Designing an antibody Fv against a PemK-like toxin

The target is a PemK-like, MazF-like toxin of a type II toxin-antitoxin system from Lachnospira.

Target sequence, whose residues take no prefix: MAANIKQGDIIEVVGIDFVPLVINNNENARDAKVMVCPIIDEDKNNDKHVYVEGEKIKGYACCDQVRRINLLAKQYKAIDHISYEDIAKITRTVNSMMNFF

Starting Fv, numbered sequentially along its heavy (H:) and light (L:) chains: VH: EVQLQESGPSLVKPSQTLSLTCSVTGDSVTSGWWSWIRKFPGNKLEYMGYIDEDGGTYYHPSLKSRISITRDTSKNQYYLQLNSVTTEDTATYYCASSFMDVWGAGTTVTVSS VL: DIVLTQSPATLSVTPGDSVSLSCRASQSVGLRLHWYQQKSHESPRLLIKYISLRESGIPSRFSGSGSGTDFTLSINSVETEDFGMYFCQQTTQLPWTFGGGTKLEIK

Predicted complex (target, then binder):
Amino acid sequence: MAANIKQGDIIEVVGIDFVPLVINNNENARDAKVMVCPIIDEDKNNDKHVYVEGEKIKGYACCDQVRRINLLAKQYKAIDHISYEDIAKITRTVNSMMNFF
Amino acid sequence: EVQLQESGPSLVKPSQTLSLTCSVTGDSVTSGWWSWIRKFPGNKLEYMGYIDEDGGTYYHPSLKSRISITRDTSKNQYYLQLNSVTTEDTATYYCASSFMDVWGAGTTVTVSS
Amino acid sequence: DIVLTQSPATLSVTPGDSVSLSCRASQSVGLRLHWYQQKSHESPRLLIKYISLRESGIPSRFSGSGSGTDFTLSINSVETEDFGMYFCQQTTQLPWTFGGGTKLEIK
């Protein structure tokens, strides 16, 4: 099922206590590992939190909390998807943290 | 298509052990979480616990001393055992799938002398 | 434990009416607030998850909204098949908890 999960998807994963937004999924992935960050509904006034909207789910992507999750033997599915514009904001924010001088 | 069905006794005497079986078709009990929920008279729902993909369990704190959730992967079944029941355990018992989007039909258990 | 308080306990309405059912949480539950319908002699049916996402096969007359601690299930133009119990559930913190329910009944 990891092959059906793509960048920008908001997913449901049984056994995880946050709402993941997919930042990256290796298109050739056979190992069901994805890079995500949490979406929360509260504005924490953190400049690394990016407001995003799916078709129904709205919130703040916590770009300072990127993590890899292993979906092997877990039940998961895509439940929403954010816009291309929001994906670009997320990508820029994540990349900016890796490029600090 | 995932389907769940509860089975077990409808009447249990106080101080005995309530044992229920959930039979699962269309998915594996080793994939995701599998839950037990009960509904008391008066329409109160209580989440009782789950068994996870590795066989680990979570139990509601109020039940932790009396409850056991186990599974048999060869039969694709999981089980509820509730020890030392009282009349307050009278309820309809449901099993439910990982996303809680598929529920069994429920089985009503009365605890009475 | 997070307590979910539903109000009113009972709504008596005529088919065609529009209604709103309230769920209030004792603390913020974030996005993990869900709604179930249960008709007499049936198991609970998941209607809406994550506040506003309708499950597959759920009519568009059902909608969910809210944030923080205050959530609403709305039914636009109630149909005869909609009568029954409605429960909210939070899955933010174990133990997961349900509200006490609202009974939607025919006037």

Every verdict on binding comes from scoring a predicted interface, so structures and outcomes alike are computed, not measured.

H:Glu53 forms a salt bridge with Lys74, and H:Ser98 rests against Val14 and Gln75. How would you rate H:Glu53→Asp with H:Ser98→Ala: helps, hurts, or neutral? It hurts predicted binding badly. No reliable complex emerges. The shorter acid may fall short of Lys74, or the serine hydroxyl may be missed.

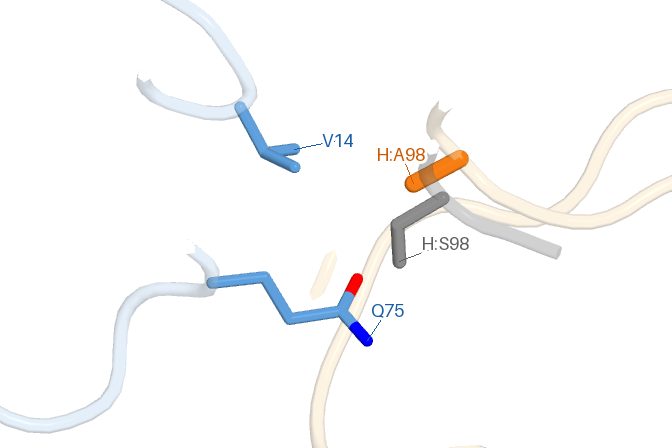
H:Ser98→Ala near Val14 and Gln75, with the old side chain gray, the new one orange and target residues blue. Here and below, any dashes link polar atoms that lie close in one sampled model; some don't hold up in repeat predictions, and the text doesn't count them.

H:Phe99 lies against Glu12, Val14, Gln75, Tyr76 and Lys77. L:Tyr50 hydrogen-bonds to Glu12 and touches Val19, Ile57 and Ile79. Is H:Phe99→Tyr with L:Tyr50→Ser harmful or helpful to the complex? Very harmful, by prediction. The mutant cannot be placed with confidence. Serine probably leaves a hydrophobic patch uncovered, and the added hydroxyl on H:Tyr99 may fit poorly.

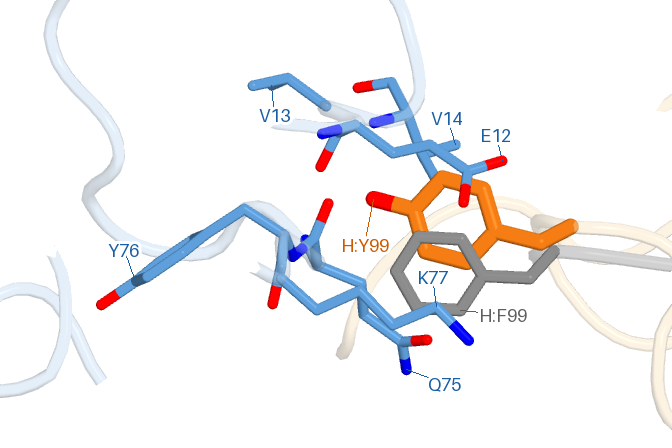
H:Phe99→Tyr, overlaid on the earlier pose, among Glu12, Val14, Gln75, Tyr76 and Lys77.

Can you tell whether replacing those same two rings through H:Phe99→Asp and L:Tyr50→Asn damages the interface? Yes, predicted binding suffers greatly. Again the pose is uncertain. Small polar groups presumably cannot replace aromatic packing, and Glu12 may repel the aspartate.

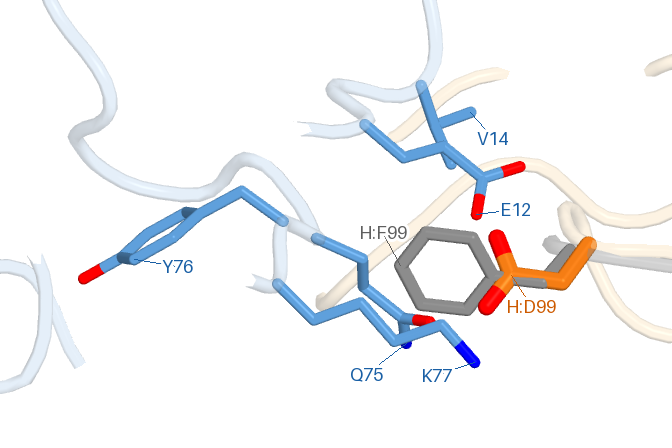
H:Phe99→Asp, overlaid on the earlier pose, among Glu12, Val14, Gln75, Tyr76 and Lys77.

H:Asp101 pairs with Lys77, and L:Ser52 hydrogen-bonds to the backbone of Lys56. Is complex formation favoured or disfavoured by H:Asp101→Phe with L:Ser52→Glu? Strongly disfavoured in the model, which finds no convincing arrangement. Phenylalanine cannot form a salt bridge and glutamate lacks serine's hydroxyl donor, so both polar links may fail.

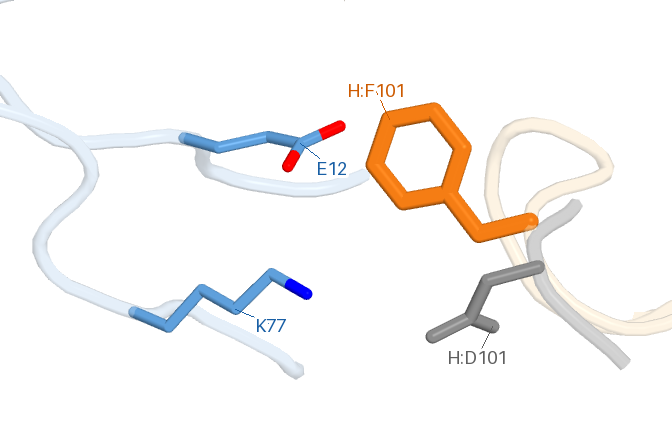
H:Asp101→Phe, overlaid on the earlier pose, near Glu12 and Lys77.

H:Gly32 bonds backbone to backbone with Ala73, while L:Leu31 touches Val19 and Asp41. Does H:Gly32→Asp with L:Leu31→Tyr help, hurt, or do neither? It is predicted to hurt severely, leaving no trustworthy pose. A side chain in place of glycine may distort the heavy loop, and tyrosine may overcrowd the leucine's site.

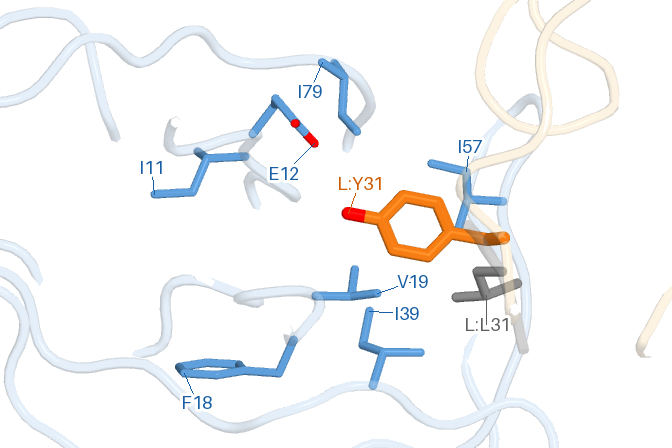
L:Leu31→Tyr near Phe18, Val19, Ile39 and Ile57.

H:Ser31 hydrogen-bonds through its backbone to Gln75. L:Arg32 bonds to the backbones of Ile16 and Phe18 and leans on Asp17. Is H:Ser31→Ile with L:Arg32→His harmful or helpful? Very helpful to the modelled complex, and this mutant becomes the working design. H:Ile31 lies along Ala73, Lys74 and Gln75, and L:His32 meets Phe18. The new packing seems to outweigh the loss of those hydrogen bonds and of the H:Asp101 bridge to Lys77, though neither mutation can be credited alone.

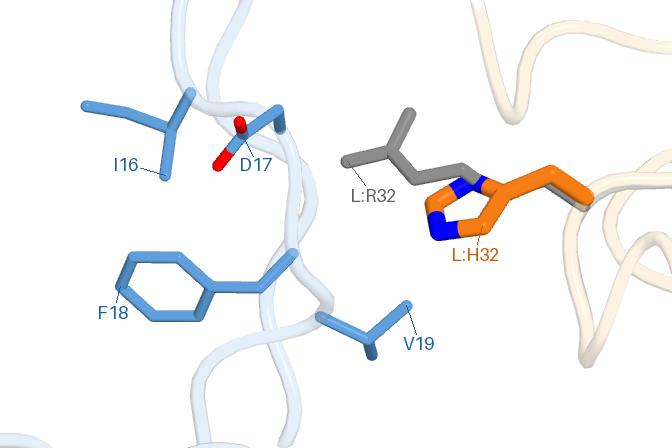
L:Arg32→His beside Ile16, Asp17, Phe18 and Val19.

With H:Gly32 still bonded to Ala73 and L:Leu31 against Val19 and Asp41, would H:Gly32→Ala plus L:Leu31→Val damage the interface? Yes, binding is expected to suffer heavily. No dependable structure results. Perhaps even a methyl group upsets the glycine's backbone geometry, or valine is too short to reach its neighbours.

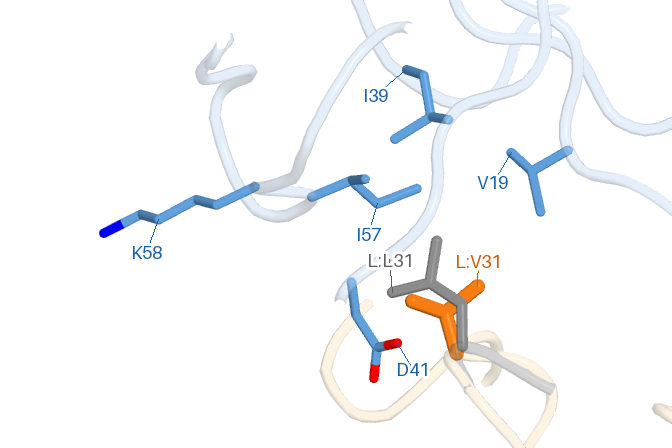
L:Leu31→Val, overlaid on the earlier pose, near Val19, Ile39 and Asp41.

Is complex formation favoured or disfavoured by H:Gly32→Tyr, at the Ala73 bond, with L:His32→Ile, at the Phe18 contact? Strongly disfavoured, the prediction says. H:Tyr32 touches Gln75 and L:Ile32 covers Asp17, Phe18 and Val19. Although new hydrogen bonds appear elsewhere, the Ala73 bond disappears, H:Asp27 releases Gln75, and H:Ile31 leaves Ala73 and Lys74. This suggests that the bulky ring displaces the first heavy loop.

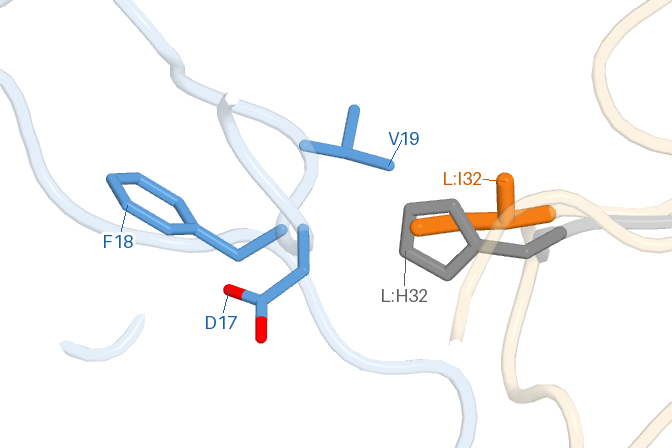
L:His32→Ile beside Asp17, Phe18 and Val19.

H:Trp33 covers Val14 and Gly15, whereas L:Gly30 only grazes Asp41. How does H:Trp33→Thr with L:Gly30→Lys rate: helps, hurts, or neutral? It hurts computed binding greatly, and the complex is left poorly defined. Losing the broad indole is a plausible cause, though the lysine may contribute.

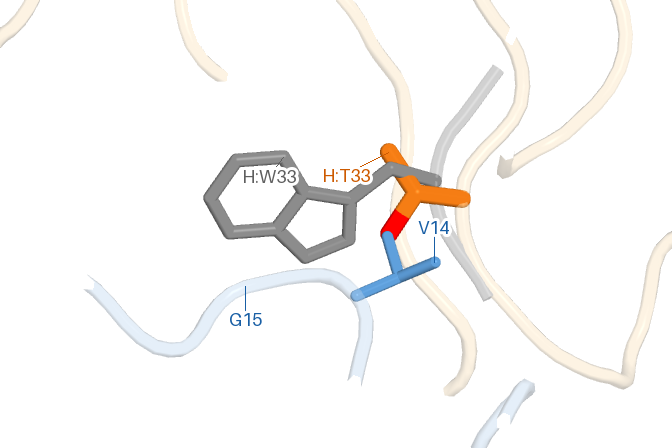
H:Trp33→Thr beside Val14 and Gly15.

H:Gly56 has no lasting contact with the target, while L:Leu53 touches Lys56, Ile57 and Ile79. Is H:Gly56→Ser with L:Leu53→Val harmful or helpful? Helpful in the prediction, and both join the working design. H:Ser56 finds no regular partner, and L:Val53 keeps only Ile57. Elsewhere H:Ser98 bonds to Gln75, H:Phe99 reaches Val13 and H:Asp101 regains Lys77, while H:Ile31 slips off Gln75. The smaller valine may let the Fv settle differently.

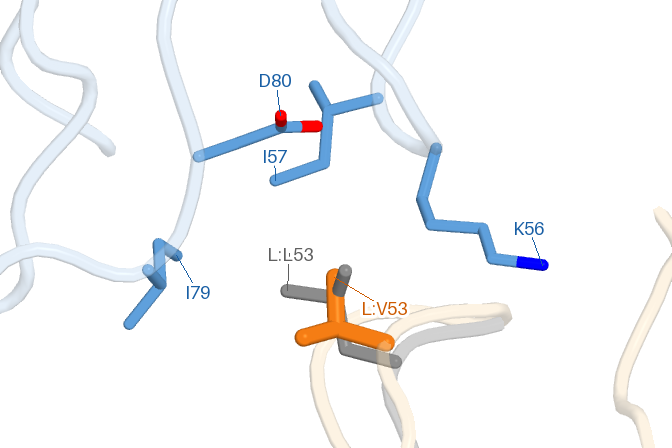
L:Leu53→Val near Lys56, Ile57, Ile79 and Asp80.

H:Ile31 now touches Ala73 and Lys74, and H:Trp33 still spans Val14 and Gly15. Can you say whether H:Ile31→Ser with H:Trp33→Phe damages the interface? Yes, predicted binding suffers. H:Ser31 hydrogen-bonds to Gln75, but H:Phe33 reaches only Val14. Ala73 loses its contacts with H:Gly32 and H:Glu53, and H:Ser98 stops packing against Gln75. The added polar bonds apparently do not repay these losses.

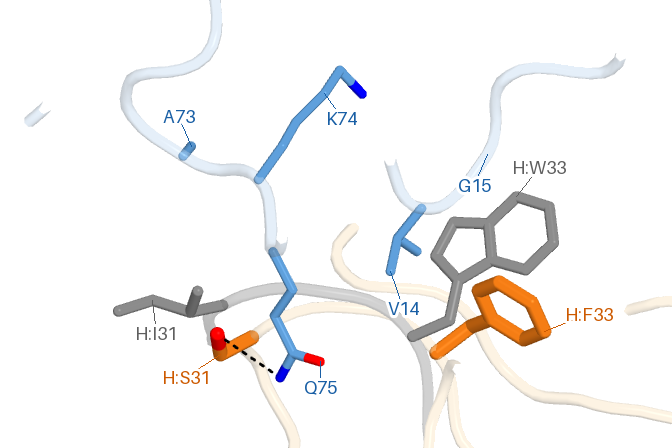
H:Ile31→Ser and H:Trp33→Phe with Val14, Gly15, Ala73, Lys74 and Gln75.

H:Asp27 hydrogen-bonds to Gln75, close to where H:Ile31 meets Ala73 and Lys74. Is complex formation favoured or disfavoured by H:Asp27→Gln with H:Ile31→Met? Neither; the prediction hardly moves, and the working design stays. H:Gln27 keeps the bond and adds packing on Gln75, while H:Met31 touches only Ala73. That extra packing may offset the losses, which include the H:Gly32 and H:Glu53 contacts with Ala73.

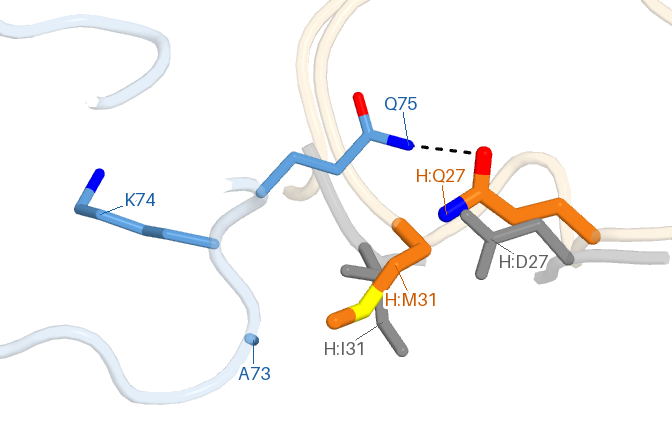
H:Ile31→Met and H:Asp27→Gln with Ala73, Lys74 and Gln75.

L:Arg54 sits near Lys56, and L:Trp96 makes no consistent target contact. Would you rate L:Arg54→Ser with L:Trp96→Tyr as helping, hurting, or neutral? It helps predicted binding, and both mutations are kept. Neither new residue steadily engages the target. Relief of repulsion between two positive charges is the likeliest reason, though an indirect effect of L:Tyr96 remains possible.

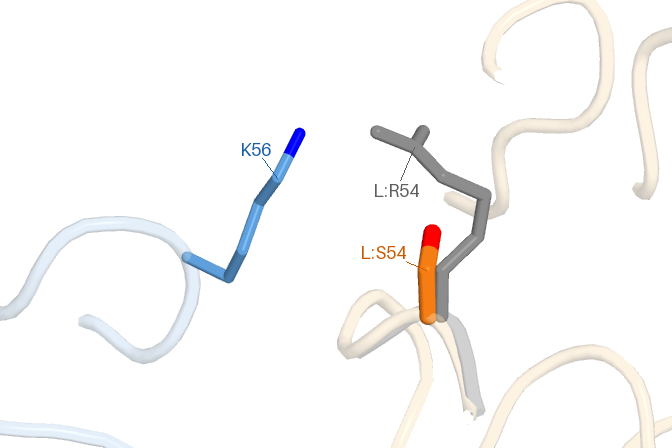
L:Arg54→Ser near Lys56.

H:Asp27 bonds to Gln75, and H:Phe99 contacts Glu12, Val13, Val14, Gln75 and Tyr76. Is H:Asp27→His with H:Phe99→Asp harmful or helpful? Very harmful in the model, with no credible pose. As before, an acid near Glu12 is probably a poor substitute for the ring, but histidine's share is unknown.

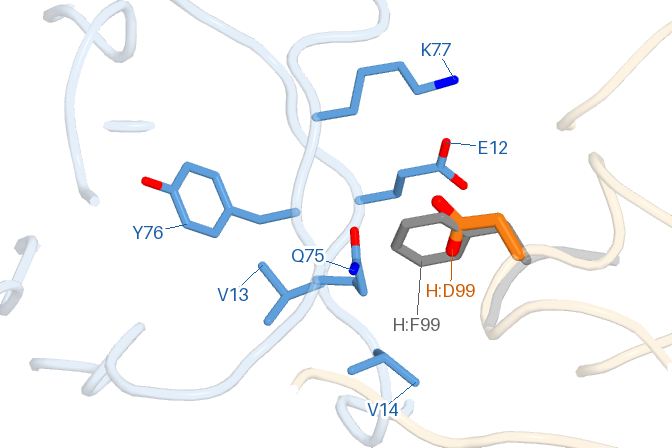
H:Phe99→Asp, overlaid on the earlier pose, among Glu12, Val13, Val14, Gln75 and Tyr76.

H:Trp33 lies over Val14 and Gly15, while H:Glu53 touches Ala73 and pairs with Lys74. Does H:Trp33→Lys with H:Glu53→Met damage the interface? Yes, expected binding falls sharply. H:Lys33 touches only Val14, H:Met53 meets Ala73 and Lys74 without a salt bridge, and H:Ile31 and H:Gly32 lose their hold on Ala73. Reduced aromatic cover and the missing charge pair may both matter.

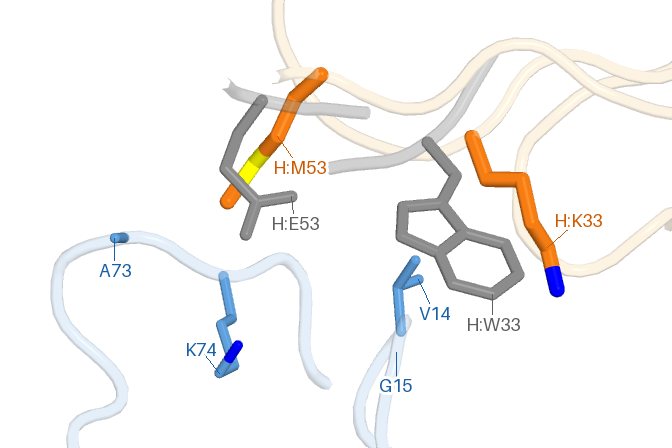
H:Glu53→Met and H:Trp33→Lys with Val14, Gly15, Ala73 and Lys74.

The best design carries H:Ser31→Ile, H:Gly56→Ser, L:Arg32→His, L:Leu53→Val, L:Arg54→Ser and L:Trp96→Tyr. Its interface is confidently modelled, and it is predicted to bind far better than the starting Fv.

Its sequence is: VH: EVQLQESGPSLVKPSQTLSLTCSVTGDSVTIGWWSWIRKFPGNKLEYMGYIDEDGSTYYHPSLKSRISITRDTSKNQYYLQLNSVTTEDTATYYCASSFMDVWGAGTTVTVSS VL: DIVLTQSPATLSVTPGDSVSLSCRASQSVGLHLHWYQQKSHESPRLLIKYISVSESGIPSRFSGSGSGTDFTLSINSVETEDFGMYFCQQTTQLPYTFGGGTKLEIK

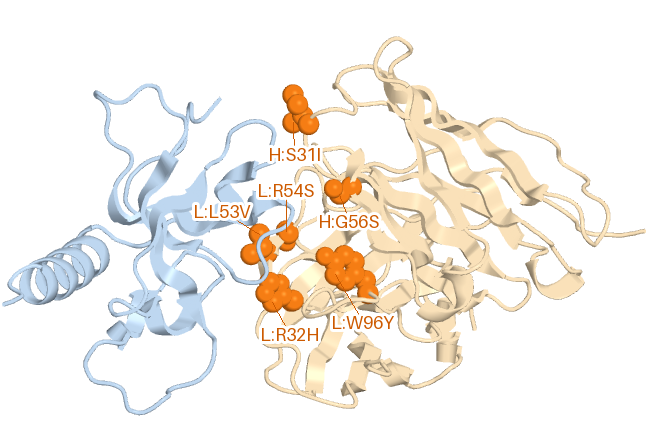
The final complex, with the target pale blue, the binder pale orange and side chains that differ from the start as orange spheres.

Because mutations come in pairs, preferences at single positions are inferences. The predictions favour aromatic cover over the target's strands: H:Phe99 and H:Trp33 around Val14, and L:Tyr50 against Glu12, Val19 and Ile79. Around these they favour side chains that pack, with hydrophobic H:Ile31 by Ala73, L:Leu31 by Val19, compact L:Val53 by Ile57 and the L:His32 ring by Phe18. They also favour keeping the acids H:Glu53 and H:Asp101 opposite Lys74 and Lys77, a hydrogen-bonding partner such as H:Asp27 for Gln75, and L:Ser52 at the Lys56 backbone. They argue against shrinking or charging the central aromatics, giving H:Gly32 a side chain, and leaving a positive charge beside Lys56.